The target is a serine acetyltransferase from Bacteroidota, the enzyme that carries out the first step in making cysteine from serine; the sequence used here may be one domain of it.

Target sequence: MFLLDESIRADLFRYAGAVSYKLFFKFLFVPGFRFTFFLRKCNKHGKKSFKGVLYRLLYRRYLFKYGIQIYPSTQIGHGFYMAHFGNIVVNPQAKIGSNCNVAQGVTIGQSNRGAKKGSPTIGNCVWIGPNSVVVGNIVIGDNVLIGGGAMVNIDIPSNSIVIGNPCTVIPKMGAIDGYITNKYFAKD

The site lies on a helical part of the target. One stretch supplies Y21, K22, F24, F25, K26, L28 and F29, followed by R34, F37 and F38. Another runs from F50 and K51 through L54, Y55, L57 and L58 to R61 and Y62, and L3 adds a loop contact at the edge. The surface is rich in aromatic and greasy side chains, with positive charges set among them.

The binder is a minibinder of 67 residues.

Starting binder sequence: DLEDLFLQVMSVYSQIASQEQVMKELEKIMKMKKEAKNDPEKKEELRKYLKKELKKVIKKYFKKYFQ

Predicted starting complex, target first:
Amino acid sequence: MFLLDESIRADLFRYAGAVSYKLFFKFLFVPGFRFTFFLRKCNKHGKKSFKGVLYRLLYRRYLFKYGIQIYPSTQIGHGFYMAHFGNIVVNPQAKIGSNCNVAQGVTIGQSNRGAKKGSPTIGNCVWIGPNSVVVGNIVIGDNVLIGGGAMVNIDIPSNSIVIGNPCTVIPKMGAIDGYITNKYFAKD
Amino acid sequence: DLEDLFLQVMSVYSQIASQEQVMKELEKIMKMKKEAKNDPEKKEELRKYLKKELKKVIKKYFKKYFQ
């Protein structure tokens, strides 16, 4: 019987290709999975509960140690994957879908003025490459590859490759093939 | 409640112990859980063990990282 929450099982599947307690405790030594696990436990448990205080203590350590600034209130779908850590920043108002990858050096930020004031909504199966910037009240569809170093401040259709600064959007079926593996599909 | 205690103990322990030590402790607790299945007395013994272990690992965590 798996007593871990579905989101944690989905995350683990993205790293390990399978789910078991043995794999869970093995991957608690992998920075991306470790951080996400404590992030989700903080999201689940209130700040004033004993469990909430405990998990926040552990979470806070890894926020600083790994340089991953993602806050418990951020809406992040299951199967979240970070292969590398360091200099990752996500605005709490951003929304990230399921089976997404975020690489080192990524900023998912808000815009404070203009037509795109607000934070991004990111769909499912989005691979966000190293040192890319995703900013403003934009919508990124499903199955999108954001190339390393890209500056994304416009809406991106599903099934696209996005490269460059300013970014170029290239329609592509299978955009994330070979980049996003071990996708987890929740039962409806 | 028992599963939550188990997860809390092992989560904290993983911060202060090697992967090998964590896996050995996992094996020990999983054996105790199996023995406690359908045995309320052993379930309560396991609960008491896990509560005691949680206090111990939290103390060790603070000692290691805060003083």
């Amino acid at each position: 019987m798996f007593l871990l929450d579905e989101s944690i099982r989905a995350d683990l599947f993205r790293y390990a290709g399978a789910v078991s307690y043995k794999l869970f405790f093995k991957f608690l030594f992998v920075p991306g999975f470790r951080f996400t696990f404590f992030l989700r436990k903080c999201n689940k448990h209130g700040k004033k509960s004993f469990k909430g205080v405990l998990y926040r203590l552990l979470y806070r350590r890894y926020l600083f140690k790994y340089g991953i600034q993602i806050y418990p209130s951020t809406q992040i779908g299951h199967g979240f994957y970070m292969a590398h850590f360091g200099n990752i920043v996500v605005n709490p108002q951003a929304k990230i879908g399921s089976n997404c990858n975020v690489a080192q050096g990524v900023t998912i930020g808000q815009s404070n003025r203009g037509a795109k004031k607000g934070s991004p909504t990111i769909g499912n199966c989005v691979w966000i490459g190293p040192n890319s910037v995703v900013v403003g009240n934009i919508v990124i569809g499903d199955n999108v590859l954001i190339g390393g170093g890209a500056m994304v401040n416009i809406d991106i259709p599903s099934n696209s490759i996005v490269i460059g600064n300013p970014c170029t959007v290239i329609p592509k079926m299978g955009a994330i093939d070979g980049y996003i593996t071990n996708k987890y599909f929740a039962k409806d | 409640d028992l599963e939550d205690l188990f997860l809390q103990v092992m989560s904290v322990y993983s911060q202060i112990a090697s992967q090998e030590q964590v896996m050995k402790e996992l094996e020990k607790i999983m054996k105790m859980k199996k023995e406690a299945k359908n045995d309320p007395e052993k379930k309560e013994e396991l609960r008491k063990y896990l509560k005691k272990e949680l206090k111990k690992v939290i103390k060790k965590y603070f000692k290691k990282y805060f003083q």

Three of its helices matter here. Helix 1 carries the binder's E3 to Q15 across both stretches of the target, helix 2 sets Q19 to L26 against the first stretch, and helix 3 places L54 to Y65 against the second. Structures and outcomes alike are computed, not measured: each effect comes from comparing the interface scores that a structure prediction model gives to two designs. The reference is the best design so far, and each variant starts from it.

The first variant carries three replacements: S14->T and Q15->Y on helix 1, and L26->K on helix 2. It scores far below the reference, which stays the starting design. There, the binder's S14 packs on the target's F29 and makes a backbone hydrogen bond to R34, Q15 packs on F38 and Y62 and hydrogen-bonds to Y62, and L26 packs on F25. For the variant, the model finds no placement it can trust, so there are no new contacts to read. Lysine does put a positive charge where a greasy side chain met an aromatic ring, which may contribute, but the three replacements can't be separated.

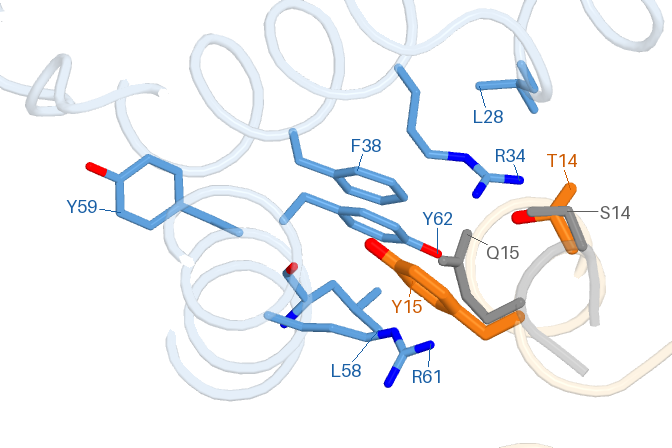
Close-up of Q15->Y and S14->T, with the target's L28, R34, F38, L58, Y59, R61 and Y62. Throughout, dashed lines are the polar contacts of just the one model drawn; the text goes by what most predictions agree on, which may be fewer bonds.

Next comes a single replacement in the middle of helix 1, S11->I. This variant scores far above the reference and takes its place. The binder's S11 packs on the target's F38 alone, while I11 reaches F25, F37 and F38. The likely reason is that a larger, greasy side chain suits this aromatic surface better than a small polar one. The neighbors shift as well: E3 gains packing and a hydrogen bond with Y21, and L7 turns to Y21 while giving up F24 and F37.

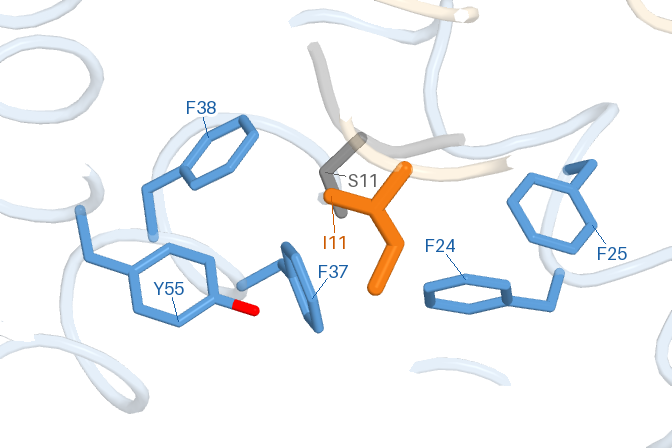
Close-up of S11->I, with the target's F24, F25, F37, F38 and Y55.

S14->A on helix 1 is then paired with E27->D on helix 2. The pair scores above the reference, a plain gain, and both replacements are carried forward. The binder's S14 packs on the target's F29; A14 keeps that packing, and its backbone now hydrogen-bonds to R34. Position 27 has no steady contact with the target before or after. Alanine loses a polar group beside a greasy ring, which may help, though the pair doesn't prove that position 14 is responsible.

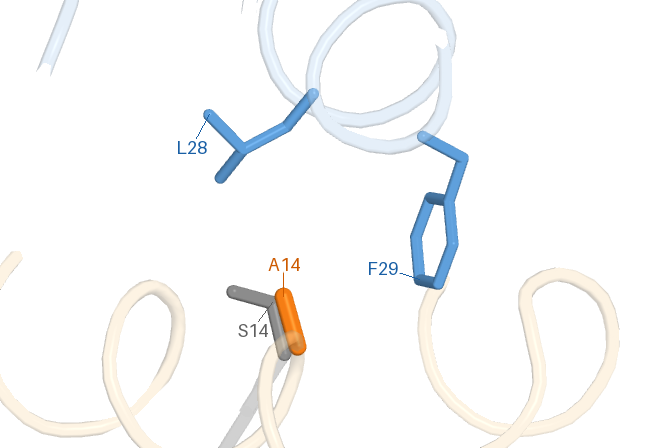
Close-up of S14->A, with the target's L28 and F29.

The following variant joins Q19->E and L26->F on helix 2 with V57->A on helix 3. It scores below the reference, so none of the three is kept. The side chain of the binder's Q19 hydrogen-bonds to the backbone of the target's K26 and packs on F29; E19 keeps only the packing. F26 holds on to K22 and F25 and adds Y21, so the larger ring gains a contact in a variant that loses overall. Position 57 has no steady contact either way, and I11 lets go of F25. The contacts don't show which replacement costs the most.

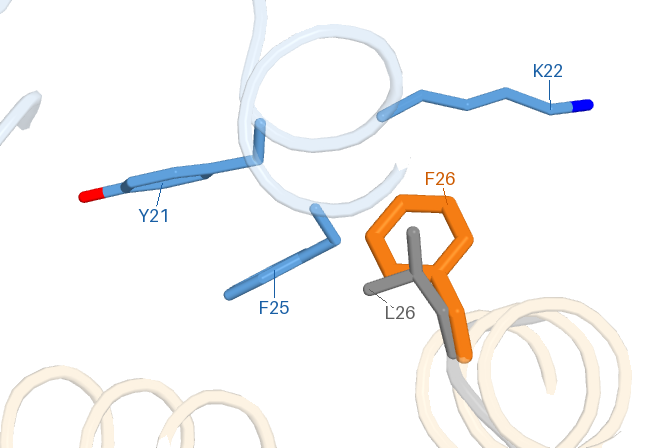
Close-up of L26->F, with the target's Y21, K22 and F25.

On helix 3, F62->L is tried alone. It scores level with the reference, which stays in place. The binder's F62 packs on the target's L57, whereas the smaller L62 only grazes it. Elsewhere, Q8 gains a hydrogen bond to Y55, the backbone of Q15 gains one to R61, and Y61 packs on R61. These gains may offset the weaker contact at position 62, which stays greasy in any case.

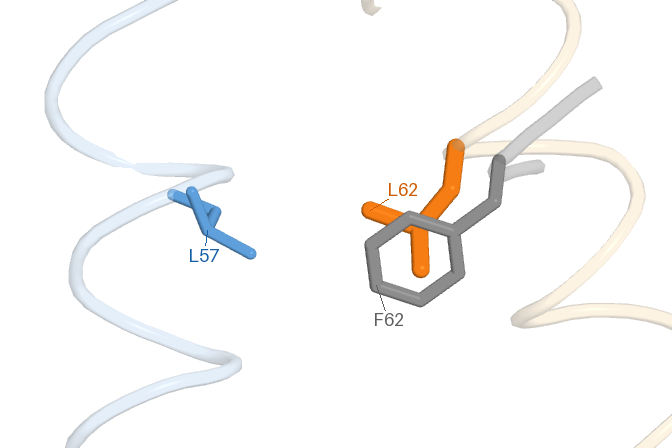
Close-up of F62->L, with the target's L57.

Another variant makes three positions aromatic or swaps one ring for another: A17->W in a loop, M30->Y on helix 2 and F62->W on helix 3. It scores far below the reference and is dropped. The binder's A17 has only a glancing contact with the target's F29, and W17 does no better. M30 grazes Y21, while Y30 packs on it properly. F62 packs on L57, but W62 has no steady partner. Q8 also picks up a hydrogen bond to Y55. With contacts both won and lost, the list doesn't explain so large a drop.

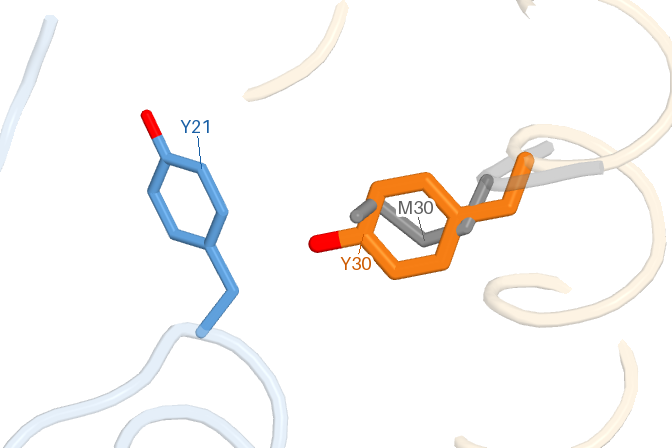
Close-up of M30->Y, with the target's Y21.

V22->I on helix 2 comes together with Y65->E near the end of helix 3. The pair scores below the reference, and neither replacement is carried forward. Both V22 and I22 pack on the target's F29, so that contact survives. The binder's Y65 packs on R61, and E65 forms a salt bridge with it instead. The backbone of Q15 gains a hydrogen bond to R61, and Y61 gains packing on L54. An acid facing an arginine is sound chemistry, yet here it isn't enough to lift the pair, and the contacts don't say why.

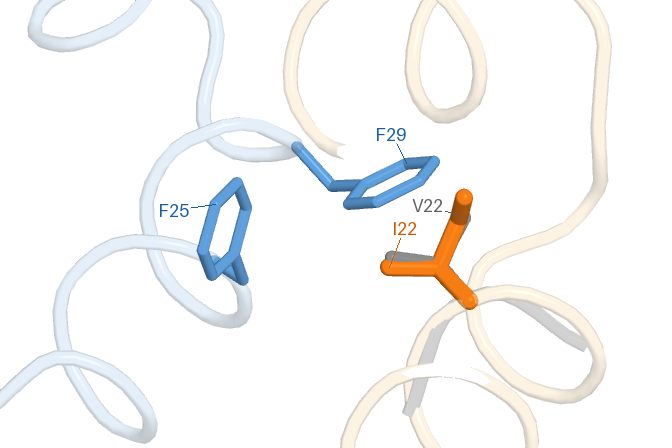
Close-up of V22->I, with the target's F25 and F29.

Now E3->D and I11->R on helix 1 are combined with F62->G on helix 3. This variant scores far below the reference, which is unchanged. The binder's E3 packs on the target's L3 and Y21 and hydrogen-bonds to Y21; the shorter D3 only brushes L3. I11 packs on F24, F25, F37 and F38, while R11 keeps just F25 and F37 and sits near K41, which has the same charge. G62 has no side chain to pack on L57. The salt bridge between D4 and K51 is lost too. Placing a positive charge in a greasy, partly basic spot is a likely part of the cost, but the share of each replacement is unknown.

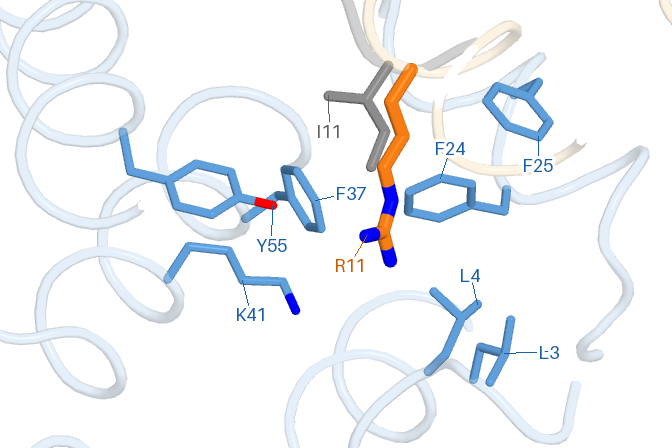
Close-up of I11->R, with the target's L3, L4, F24, F25, F37, K41 and Y55.

D4->E on helix 1 is a single replacement that keeps the charge and lengthens the side chain. It scores about the same as the reference, so D4 stays. Both D4 and E4 form a salt bridge with the target's K51. The preserved negative charge probably explains why so little changes.

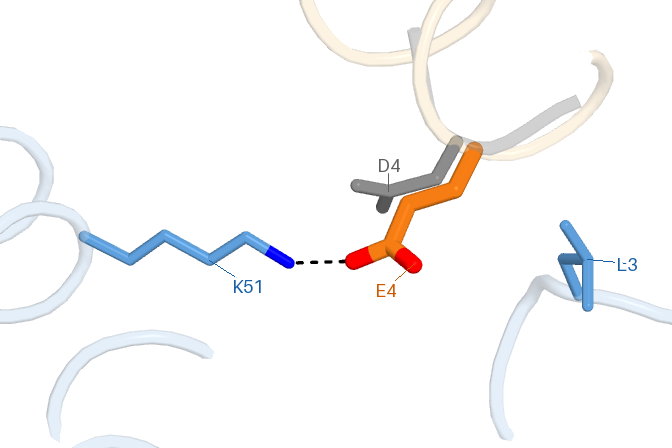
Close-up of D4->E, with the target's L3 and K51.

Position 14 returns with A14->R, again alone. The score falls far below the reference, and A14 is retained. The binder's A14 packs on the target's F29 and has its backbone hydrogen bond to R34. R14 packs on L28 and F29, and its side chain hydrogen-bonds to the backbone of F25, but the bond to R34 is gone and two like charges now sit close together. That repulsion is a plausible cause. I11 also loses F25, and Q19 loses its bond to the backbone of K26.

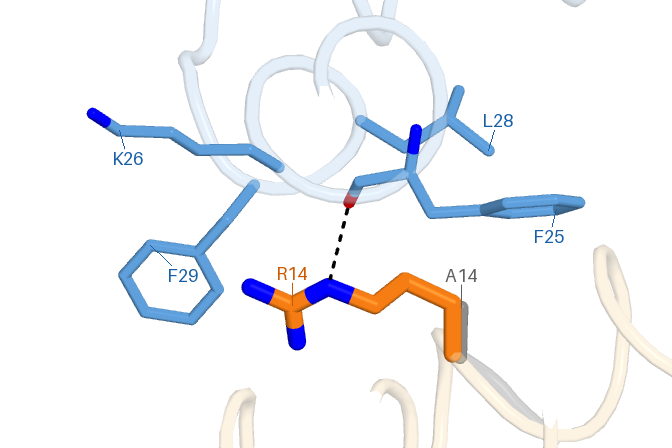
Close-up of A14->R, with the target's F25, K26, L28 and F29.

M10->Q, on helix 1, swaps a greasy side chain for a polar one of similar length. On its own it scores about level with the reference, and M10 stays. Both M10 and Q10 pack on the target's F25, and Y61 gains packing on R61. The kept contact fits the flat result.

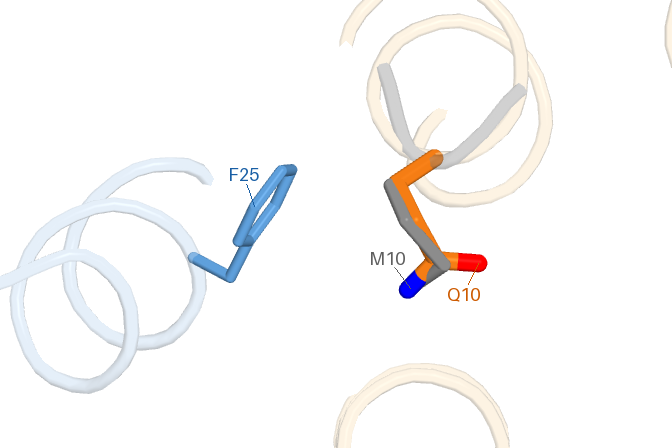
Close-up of M10->Q, with the target's F25.

Two helix 2 positions change together in Q19->K and L26->V. The pair scores below the reference and isn't adopted. K19 still packs on the target's F29 but loses the side-chain hydrogen bond that Q19 makes to the backbone of K26. The binder's L26 packs on K22 and F25, and the smaller V26 reaches only F25. F6 gains F25 just as I11 loses it, and M23 gains K26. Valine's smaller size may leave the pocket less well covered, though the lysine could matter as much.

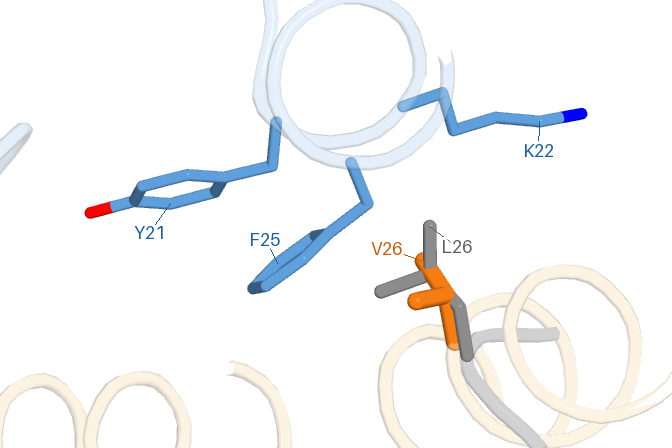
Close-up of L26->V, with the target's Y21, K22 and F25.

The next variant brings back M10->Q and adds Q19->F and M30->F, both on helix 2. It scores below the reference, which holds. Q10 packs on the target's F25 as M10 does. F19 packs on K26 and F29 but gives up the hydrogen bond to the backbone of K26, and F30 packs on Y21, which M30 only grazes. Since M10->Q alone is neutral, the loss more likely comes from the other two or from the combination; the contacts don't separate them.

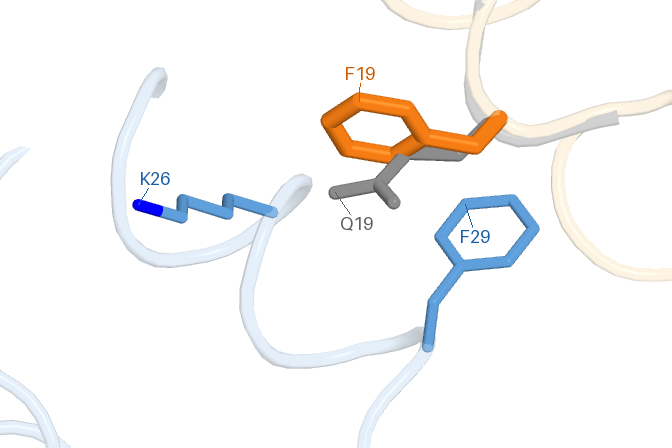
Close-up of Q19->F, with the target's K26 and F29.

Q8->L on helix 1 now joins Q19->E and L26->Y on helix 2. The result is far below the reference, and all three are discarded. In the reference, the binder's Q8 packs on the target's K51, Q19 hydrogen-bonds to the backbone of K26 and packs on F29, and L26 packs on K22 and F25. The model gives no dependable placement for the variant, so its contacts can't explain the fall.

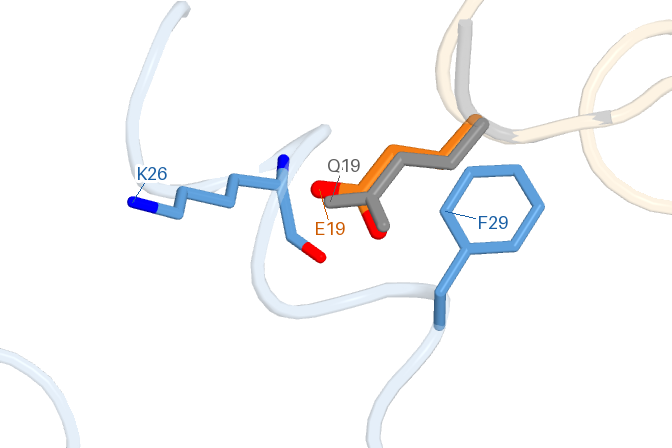
Close-up of Q19->E, with the variant laid onto the earlier design's pose and the target's K26 and F29.

Q8->L appears again, this time with Q19->Y on helix 2 and Y61->F on helix 3. The variant scores above the reference, a plain gain, and becomes the new one. L8 only skims the target's K51, L54 and Y55, where Q8 packs on K51. Y19 packs on K26 and F29, without Q19's hydrogen bond to the backbone of K26. The binder's Y61 packs on L58, and F61 covers both L54 and L58, while Y65 moves from R61 to L57. Losing a polar hydroxyl beside two leucines may help at position 61, but the gain belongs to the three together.

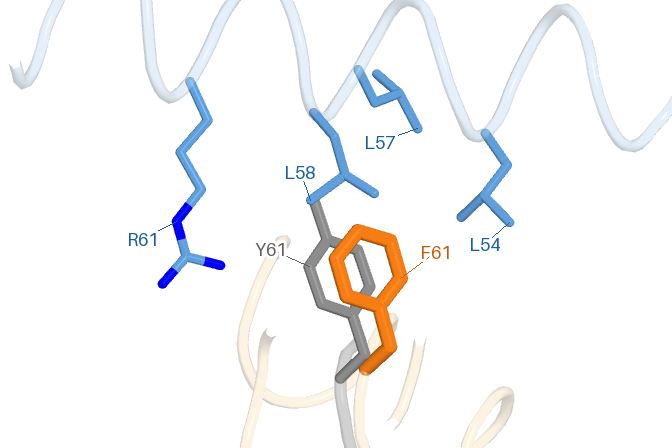
Close-up of Y61->F, with the target's L54, L57, L58 and R61.

That variant is the overall best, with a score far above the starting design's. It differs from the start by Q8->L, S11->I, S14->A, Q19->Y, E27->D and Y61->F.

Best binder sequence: DLEDLFLLVMIVYAQIASYEQVMKELDKIMKMKKEAKNDPEKKEELRKYLKKELKKVIKKFFKKYFQ

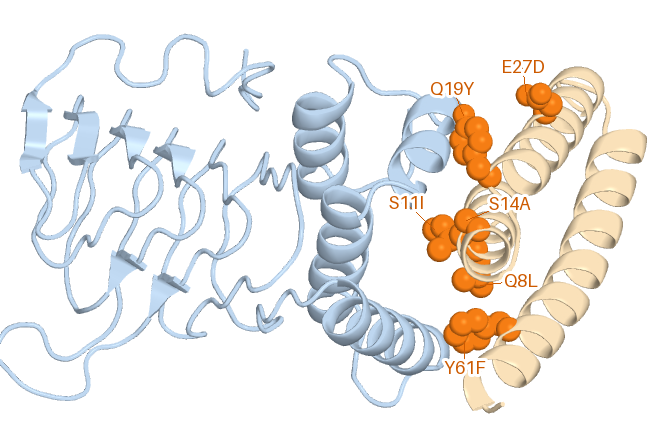
The whole complex, with the target in pale blue, the binder in pale orange and the side chains that differ from the start as orange spheres.

What the predictions favor is a greasy core with a few well-placed polar contacts around it. The clearest position is 11, where isoleucine sits among the target's F24, F25, F37 and F38; serine is much worse, and arginine appears only in a variant that falls far. Position 14, against F29 and near R34, favors a small side chain such as alanine, and arginine alone is strongly disfavored. Leucine at 26 covers K22 and F25, and every variant that replaces it scores lower, though always with other changes alongside.

At the edge, position 4 calls for an acid to pair with K51, and aspartate and glutamate do equally well. Glutamate at 3 bonds with Y21, and Q15 bonds with R34 and Y62; both are worth keeping, although neither is tested alone. Position 10 tolerates methionine or glutamine against F25. On helix 3, position 62 accepts phenylalanine or leucine near L57, and phenylalanine at 61 sits well on L54 and L58 within a winning combination. Position 19 is less settled: tyrosine belongs to that same combination, while glutamate, lysine and phenylalanine occur only in variants that lose.

The main things to avoid are positive charge near R34 or in the aromatic pocket, and the assumption that one more contact means a better design. Several variants gain packing or even a salt bridge and still score lower.